# Mutational analysis of a minibinder against an ATP-binding protein

Target, an ATP-binding protein or one domain of it: MIKPEEFRMPEGVRIIVAYPGVGKSKLTESSRAFIDLDRPDLKKDMAEYLRLINQSLAIPGTTVLLPSWQEMRDMLQSENLPYVLFWPSRDLKFDYNKRYVNRGSPKGLVDTLWWKWDEFHDSCEQDPTPYKVEMRQSQAYLSDYFL

Starting minibinder, 69 residues: EKYQMPEKDKKLAKRKLEEHLKKNPSEITQKIYDFLIKNPGYFVVETDEDESLFKKLGRFVENDNFLDQ

Structure prediction before any mutation:
């Protein structure tokens, strides 16, 4: 629905929660204003995630990029931390499979995203955040929304 | 460019495509089957036709009726 060139961060929102493959790393390569906390070394330690989020938000002008796990979104909600949720359109399953495979994602992750594609999309569509961006263009990356 | 389909899904698709070819042979179904067989690991996509065949195979895996005429 929202075209990349039309997107603006909502007033007072400095957190982006993003579906795997939308291009969080590509965005941080182009701008120091974005802090990517979607890191394998954090291993779903939610207390450590919250600490790092608050630390990052203490730096003026920063925006935090987070994985789209249900547990992450639940924590943000319970802490009253508003966020924008980015996810690909349901019909982009195969285009995103291509992204995962060609970037070298682990086989188990690629298989899980294949098997649970509809379930994860239902979860994103049902998320209580009012700030949702469904990425409809097969060639678009997150960075295209922040030109 | 490469795609990956889980091995269980590939095995099931092969069986279902063989059954479909027995009941409703068609050029498109045969092309999809041949594409599946020639790609025992990753699906290597070099042409627009390869891309189309992979996506048709994926739709068939999701809905057996996709290839019904």
């Amino acid at each position: 629905m929202i075209k990349p060139e039309e997107f603006r961060m909502p007033e007072g929102v400095r957190i982006i929660v993003a579906y795997p493959g939308v291009g969080k790393s590509k965005l941080t390569e182009s701008s120091r204003a974005f802090i990517d906390l979607d890191r394998p070394d954090l291993k779903k330690d939610m207390a450590e995630y919250l600490r790092l989020i608050n630390q990052s938000l203490a730096i003026p002008g920063t925006t935090v990029l987070l994985p789209s796990w249900q547990e992450m979104r639940d924590m943000l909600q319970s802490e009253n931390l508003p966020y924008v949720l980015f996810w690909p359109s349901r019909d982009l399953k195969f285009d995103y499979n291509k992204r995962y495979v060609n970037r070298g994602s682990p086989k188990g992750l690629v298989d899980t995203l294949w098997w649970k594609w509809d379930e994860f999309h239902d979860s994103c569509e049902q998320d209580p955040t009012p700030y949702k961006v469904e990425m409809r263009q097969s060639q678009a990356y997150l960075s295209d929304y922040f030109l | 460019e490469k795609y990956q389909m889980p091995e269980k899904d590939k095995k099931l698709a092969k069986r279902k495509l063989e059954e479909h070819l027995k009941k409703n042979p068609s050029e498109i179904t045969q092309k999809i089957y041949d594409f599946l067989i020639k790609n025992p690991g990753y699906f290597v996509v070099e042409t627009d036709e390869d891309e189309s065949l992979f996506k048709k195979l994926g739709r068939f895996v999701e809905n057996d009726n996709f290839l019904d005429q």

The site was a mostly helical surface on which the target's Phe94, Val101, Trp114 and Trp115 lay among charged residues, including Lys93, Asp95, Lys98 and Asp111. The binder met it with its N-terminal loop, the start of helix 1, the loop residue Tyr42 and one face of helix 3. All structures and outcomes were computed predictions, not measurements. Each trial mutated the best design so far, called the parent, and was compared with it.

## The aromatic patch and the supporting helices

Trial 1 changed tyrosine 3 to alanine, aspartate 9 to serine and glutamate 62 to lysine. The predicted effect was strongly negative, and the binder could not be placed reliably. In the parent, Tyr3 rested against the target's Phe94, Asn97 and Lys98, Asp9 hydrogen-bonded to target Trp114 and Trp115, and Glu62 paired with target Lys93. The lost ring, the shortened acceptor and the reversed charge could each have contributed.

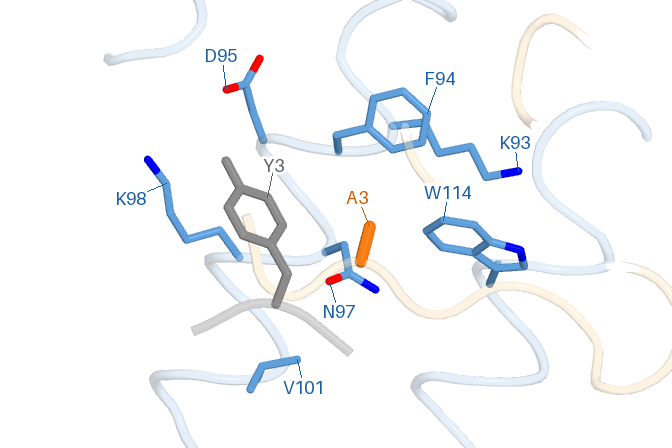
Tyrosine 3 to alanine, overlaid on the parent's pose, with the old side chain gray, the new one orange and target residues, including Phe94 and Lys98, blue. Here and below, any dashes link polar atoms that lie close in one sampled model; the text counts only contacts that most of the models share.

Trial 2 changed histidine 20 to arginine, isoleucine 32 to leucine and phenylalanine 35 to leucine. The variant was superior by the score and became the parent. These positions in helices 1 and 2 had no persistent contact with the target before or after, and binder Tyr3 lost its packing against target Asn97. The contacts did not explain the gain.

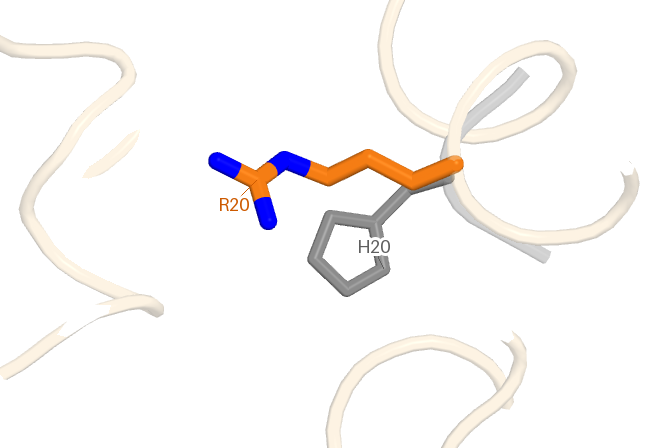
Histidine 20 to arginine, with no target residue near enough to be drawn.

In trial 3, proline 6 to glutamine and glutamate 62 to tyrosine made the modelled interface deteriorate sharply, leaving no dependable binding mode. Pro6, in the N-terminal loop, had nestled against the target's Asp111, Trp114 and Trp115. Flexible, polar glutamine may have suited those rings less well, while tyrosine could not keep the salt bridge to target Lys93.

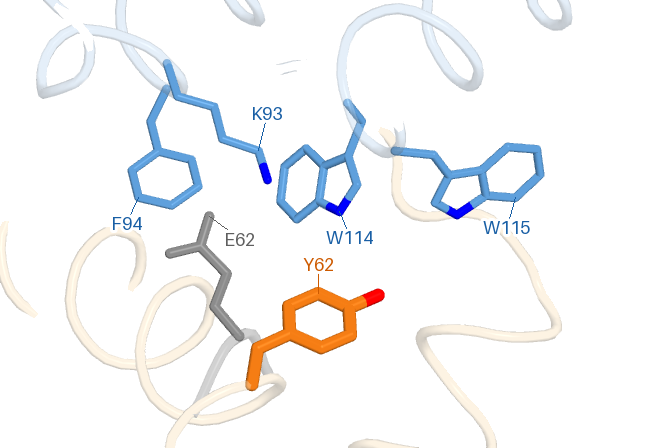
Glutamate 62 to tyrosine, overlaid on the parent's pose, with target Lys93 and Phe94.

## The N-terminal loop and its neighbours

Trial 4 changed glutamine 4 to tyrosine and serine 52 to glutamate. The modelled interface improved, and both mutations were carried forward. Position 4 kept its backbone hydrogen bond to target Asn97 and its packing against target Val110, but traded a hydrogen bond to target Asp111 for contact with target Lys107, which binder Tyr42 now also reached. A ring lying along the lysine's hydrocarbon stem could explain the gain, although Glu52 in helix 3, which made no lasting contact, may have contributed.

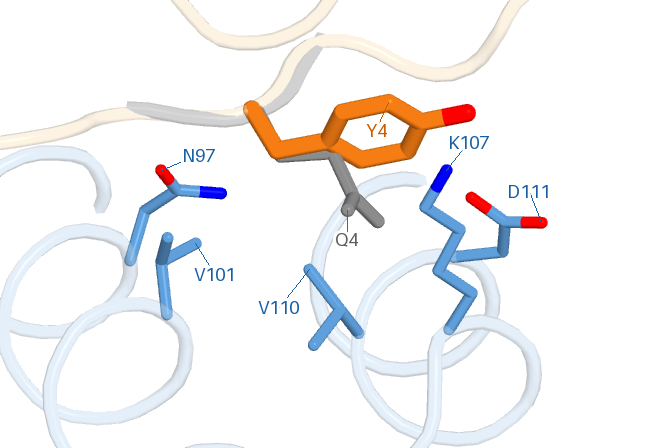
Glutamine 4 to tyrosine, with target Asn97, Lys107, Val110 and Asp111.

Trial 5, glutamate 1 to arginine with proline 40 to lysine, was about neutral by the score, so the parent was retained. Glu1 had leaned on target Lys98, which Arg1 only grazed, and loop position 40 had no regular partner in either form. Binder Arg59 gained a hydrogen bond to the backbone of target Asp91, and binder Glu51 no longer sat near the like-charged target Asp95, without net benefit.

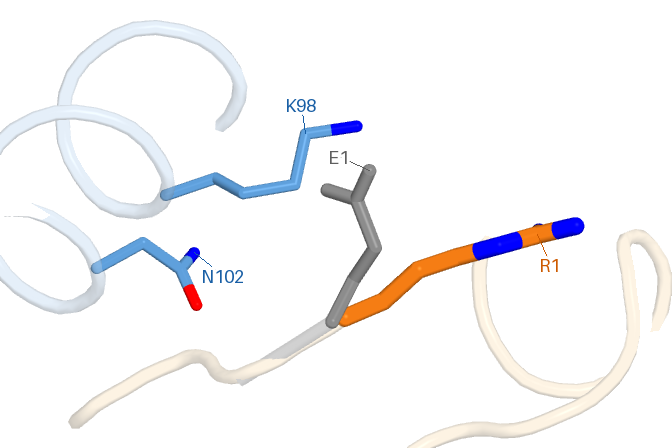
Glutamate 1 to arginine, with target Lys98 and Asn102.

Trial 6 combined tyrosine 3 to glutamate with tyrosine 4 to arginine and was far inferior by the score. Its position on the target was uncertain. Tyr3 had covered the target's Phe94 and Lys98, and Tyr4 the target's Lys107 and Val110. Charged side chains probably replaced this nonpolar packing poorly, and arginine may also have been repelled by target Lys107.

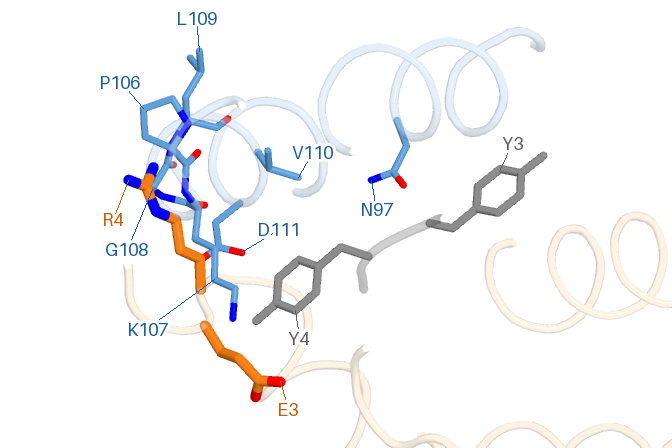
Tyrosine 4 to arginine and tyrosine 3 to glutamate, overlaid on the parent's pose, with target Asn97, Lys107 and Val110.

For trial 7, lysine 2 to alanine and glutamate 51 to tyrosine, the predicted effect was strongly negative, with no trustworthy complex. Lys2 had hydrogen-bonded to target Asn102 through its backbone, which alanine could in principle also do. Loss of the salt bridge from Glu51 in helix 3 to target Lys98 was thus a plausible cause, though not an isolated one.

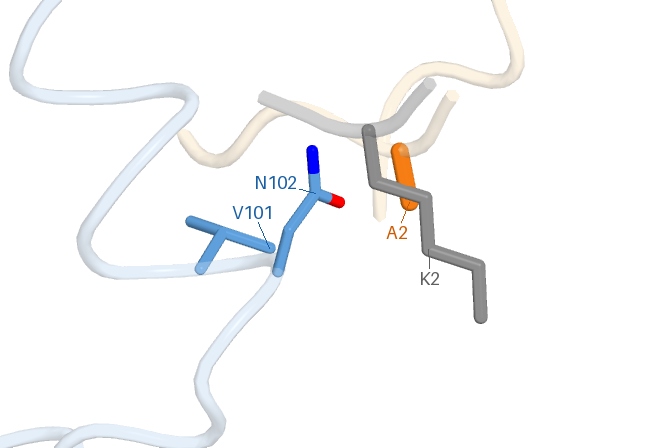
Lysine 2 to alanine, with target Val101 and Asn102.

Trial 8 changed tyrosine 3 to isoleucine and arginine 59 to aspartate. The modelled interface deteriorated greatly and lost its defined arrangement. Both Tyr3 and Arg59, in helix 3, had lain against target Phe94. Branched isoleucine lacks a flat ring and aspartate lacks arginine's reach, so either may have left that phenylalanine poorly covered.

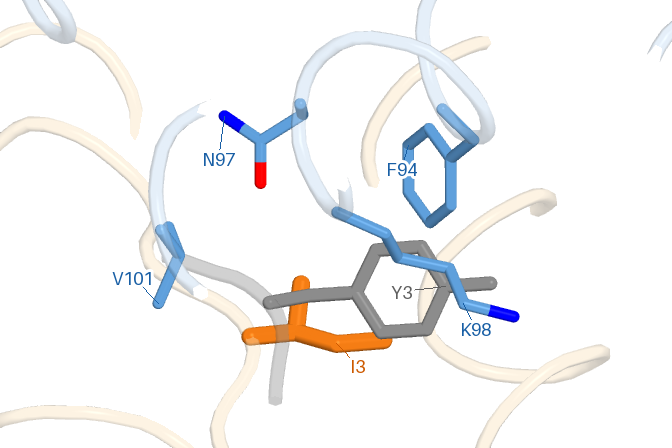
Tyrosine 3 to isoleucine, with target Phe94, Asn97 and Lys98.

Trial 9 changed glutamate 1 to lysine, tyrosine 4 to phenylalanine and tyrosine 42 to histidine. The variant was far inferior by the score and could not be docked with confidence. Lys1 put a positive charge where Glu1 had met target Lys98, and histidine offered a smaller, more polar ring to the target's Val101 and Lys107. Position 4 lost only a hydroxyl, but its share of the effect could not be separated.

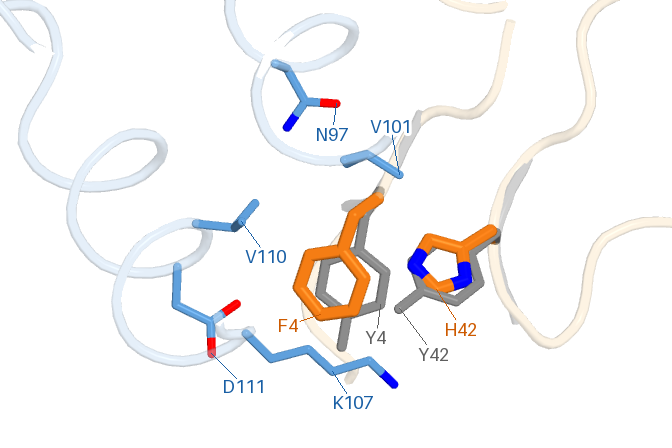
Tyrosine 4 to phenylalanine and tyrosine 42 to histidine, overlaid on the parent's pose, with target Val101, Lys107 and Val110.

Trial 10 paired glutamate 1 to arginine with lysine 10 to glutamine. The predicted effect was positive, and this variant became the parent. Position 1 left target Lys98, while position 10 in helix 1 had no stable target contact in either form. Binder Lys2 exchanged its backbone bond to target Asn102 for packing against target Val101, and binder Glu51 no longer lay close to target Asp95. Trial 5 had shared both Arg1 and this easing of charge repulsion without a gain, so the contacts did not fully explain the result.

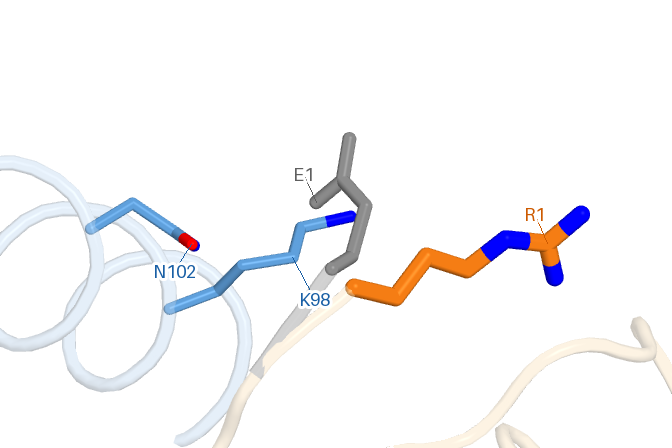
Glutamate 1 to arginine, shown with the target's Lys98 and Asn102.

## Contacts around target Val101, Phe94 and Trp114

In trial 11, lysine 2 to tryptophan and arginine 59 to methionine had a strongly negative predicted effect, and no reliable placement emerged. A bulky indole may have fitted poorly where Lys2 touched target Val101. Methionine, though long, lacks the flat, charged group with which arginine can engage a ring such as target Phe94.

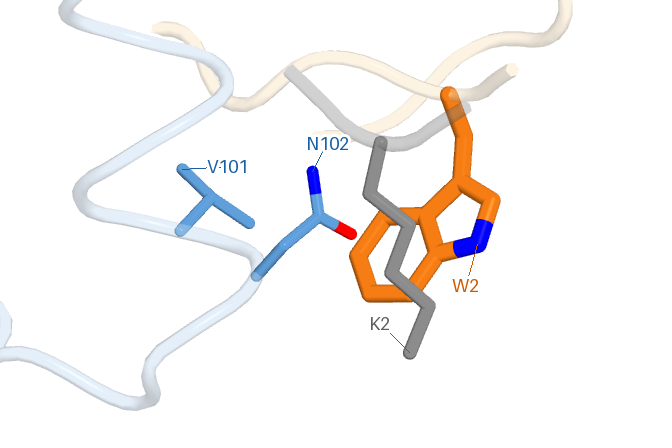
Lysine 2 to tryptophan, overlaid on the parent's pose, with target Val101 and Asn102.

Trial 12 changed methionine 5 to phenylalanine and arginine 59 to lysine. The modelled interface deteriorated severely, leaving its geometry unresolved. Met5, in the N-terminal loop, had pressed against target Trp114, where a rigid ring may have adapted less readily. Lysine preserved the charge beside target Phe94 but not arginine's shape.

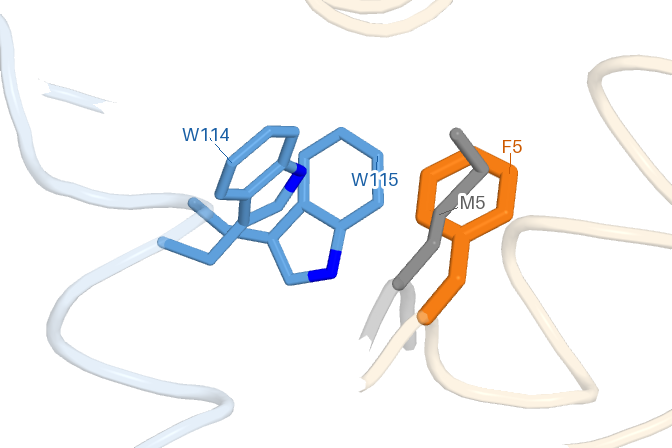
Methionine 5 to phenylalanine, with target Trp114 and Trp115.

Trial 13 combined lysine 2 to glycine, methionine 5 to serine and tyrosine 42 to tryptophan. It was far inferior by the score, with no credible pose. Lys2 and Tyr42 had both touched target Val101, and one side chain was removed while the other grew. Serine was probably too short and polar to cover target Trp114.

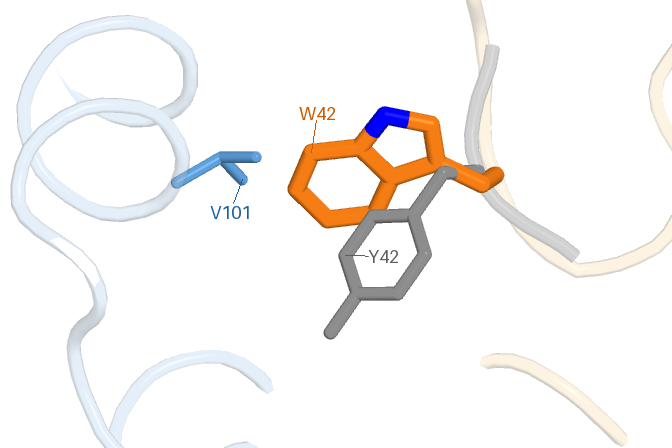
Tyrosine 42 to tryptophan, overlaid on the parent's pose, with target Val101.

Trial 14 changed tyrosine 4 to phenylalanine and arginine 59 to lysine. The predicted effect was strongly negative, and the binder's orientation became uncertain. Both mutations were conservative, and the parent's contacts did not account for so large a loss. The hydroxyl of Tyr4, whose side chain met target Lys107 and Val110, may have mattered, as may arginine's shape against target Phe94. Each mutation had appeared in an earlier inferior variant, but never alone.

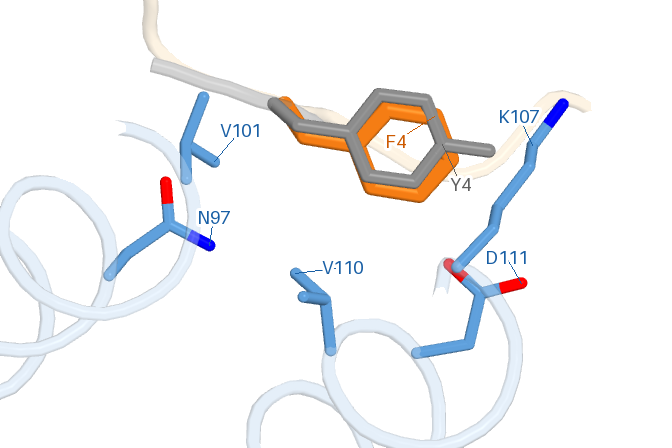
Tyrosine 4 to phenylalanine, with target Lys107, Val110 and Asp111.

## The N-terminal segment and the face of helix 3

With proline 6 to phenylalanine and lysine 55 to tyrosine in trial 15, the modelled interface deteriorated sharply and could no longer be defined. Phenylalanine may have been too large for proline's place against the target's Trp114 and Trp115. Lys55 had combined packing against target Phe94 with a salt bridge to target Asp95, and tyrosine could at most have supplied the packing.

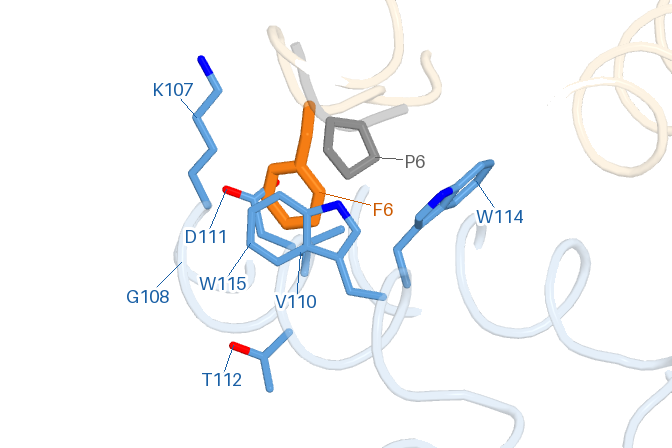
Proline 6 to phenylalanine, overlaid on the parent's pose, with target Asp111, Trp114 and Trp115.

Trial 16, lysine 2 to tryptophan with tyrosine 4 to methionine, was far inferior by the score, although its contacts could still be read. Position 2 gave up target Val101 for a backbone hydrogen bond to target Asn102. Met4 kept the backbone bond to target Asn97 and the packing against target Lys107 and Val110. Such modest changes explained little, though methionine may have covered that surface less well than a ring.

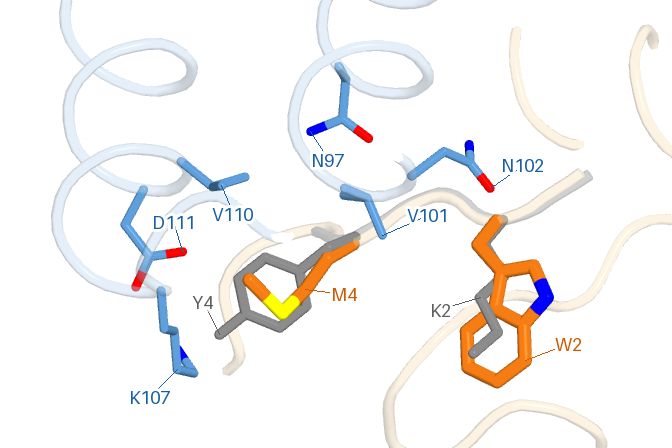
Tyrosine 4 to methionine and lysine 2 to tryptophan, with target Asn97, Asn102, Lys107 and Val110.

Trial 17 changed lysine 8 to methionine and glutamate 51 to tryptophan. The predicted effect was strongly negative, with no settled binding mode. Lys8 in helix 1 had rested on target Trp115, whose ring may favor a nearby positive charge. As in trial 7, an aromatic residue at position 51 also removed the acidic partner of target Lys98.

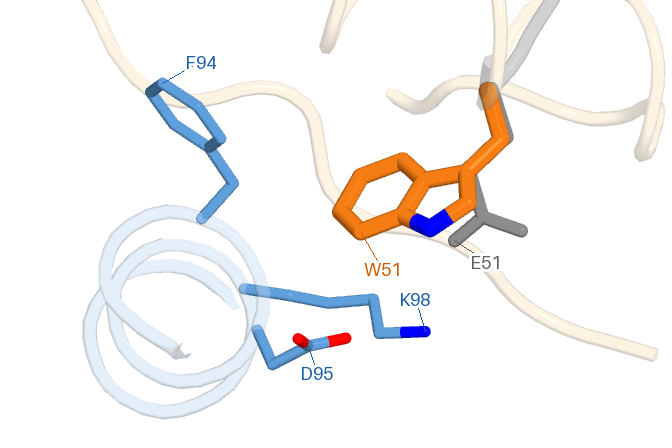
Glutamate 51 to tryptophan, overlaid on the parent's pose, with target Phe94, Asp95 and Lys98.

Trial 18 changed aspartate 9 to valine and glycine 58 to phenylalanine. The modelled interface deteriorated greatly, and no convincing complex formed. Valine's side chain could not accept hydrogen bonds from the target's Trp114 and Trp115. Gly58 in helix 3 had only brushed target Phe94 and Trp114, but there may have been no room for a ring.

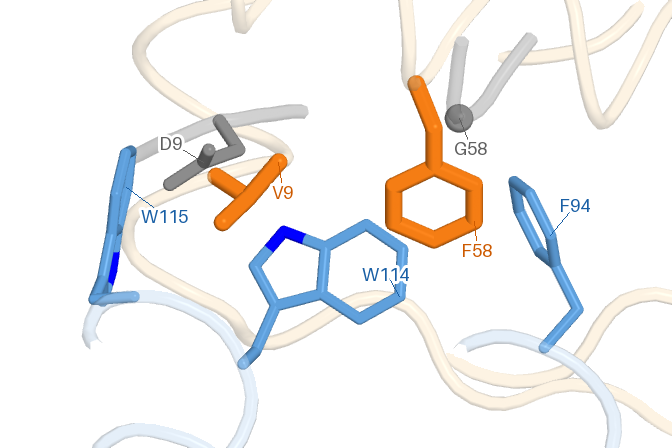
Aspartate 9 to valine and glycine 58 to phenylalanine, with target Phe94, Trp114 and Trp115.

## The whole interface

The best design came from trial 10. It was far superior to the start by the score and had a confidently predicted interface. It carried Arg20, Leu32 and Leu35 from trial 2, Tyr4 and Glu52 from trial 4, and Arg1 and Gln10 from trial 10.

Final design: RKYYMPEKDQKLAKRKLEERLKKNPSEITQKLYDLLIKNPGYFVVETDEDEELFKKLGRFVENDNFLDQ

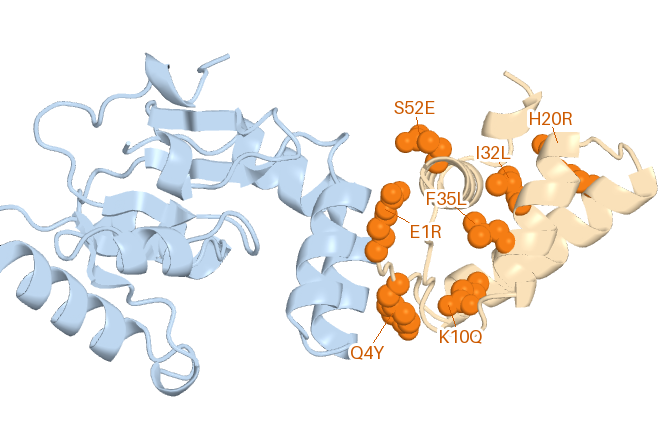
The final complex, with the target pale blue, the binder pale orange and side chains that differ from the start as orange spheres.

The predictions favored a binder that covered the target's exposed rings and nonpolar surfaces, although no mutation was tested alone and each preference remains an inference. In the N-terminal loop, this meant Tyr3 against target Phe94 and Lys98, Tyr4 against target Lys107 and Val110, and flexible Met5 and compact Pro6 against target Trp114. Binder Asp9 supplied an acceptor for the target's tryptophans, Lys8 rested on target Trp115, and Lys2 and Tyr42 covered target Val101.

On helix 3, the predictions favored aromatic Phe54 and long Lys55 and Arg59 around target Phe94, bordered by complementary charges: binder Glu51, Lys55 and Glu62 opposite target Lys98, Asp95 and Lys93, respectively. They disfavored variants that removed these charges, replaced the loop tyrosines, shortened Arg59, or put bulky rings at binder positions 2, 5, 6 or 58.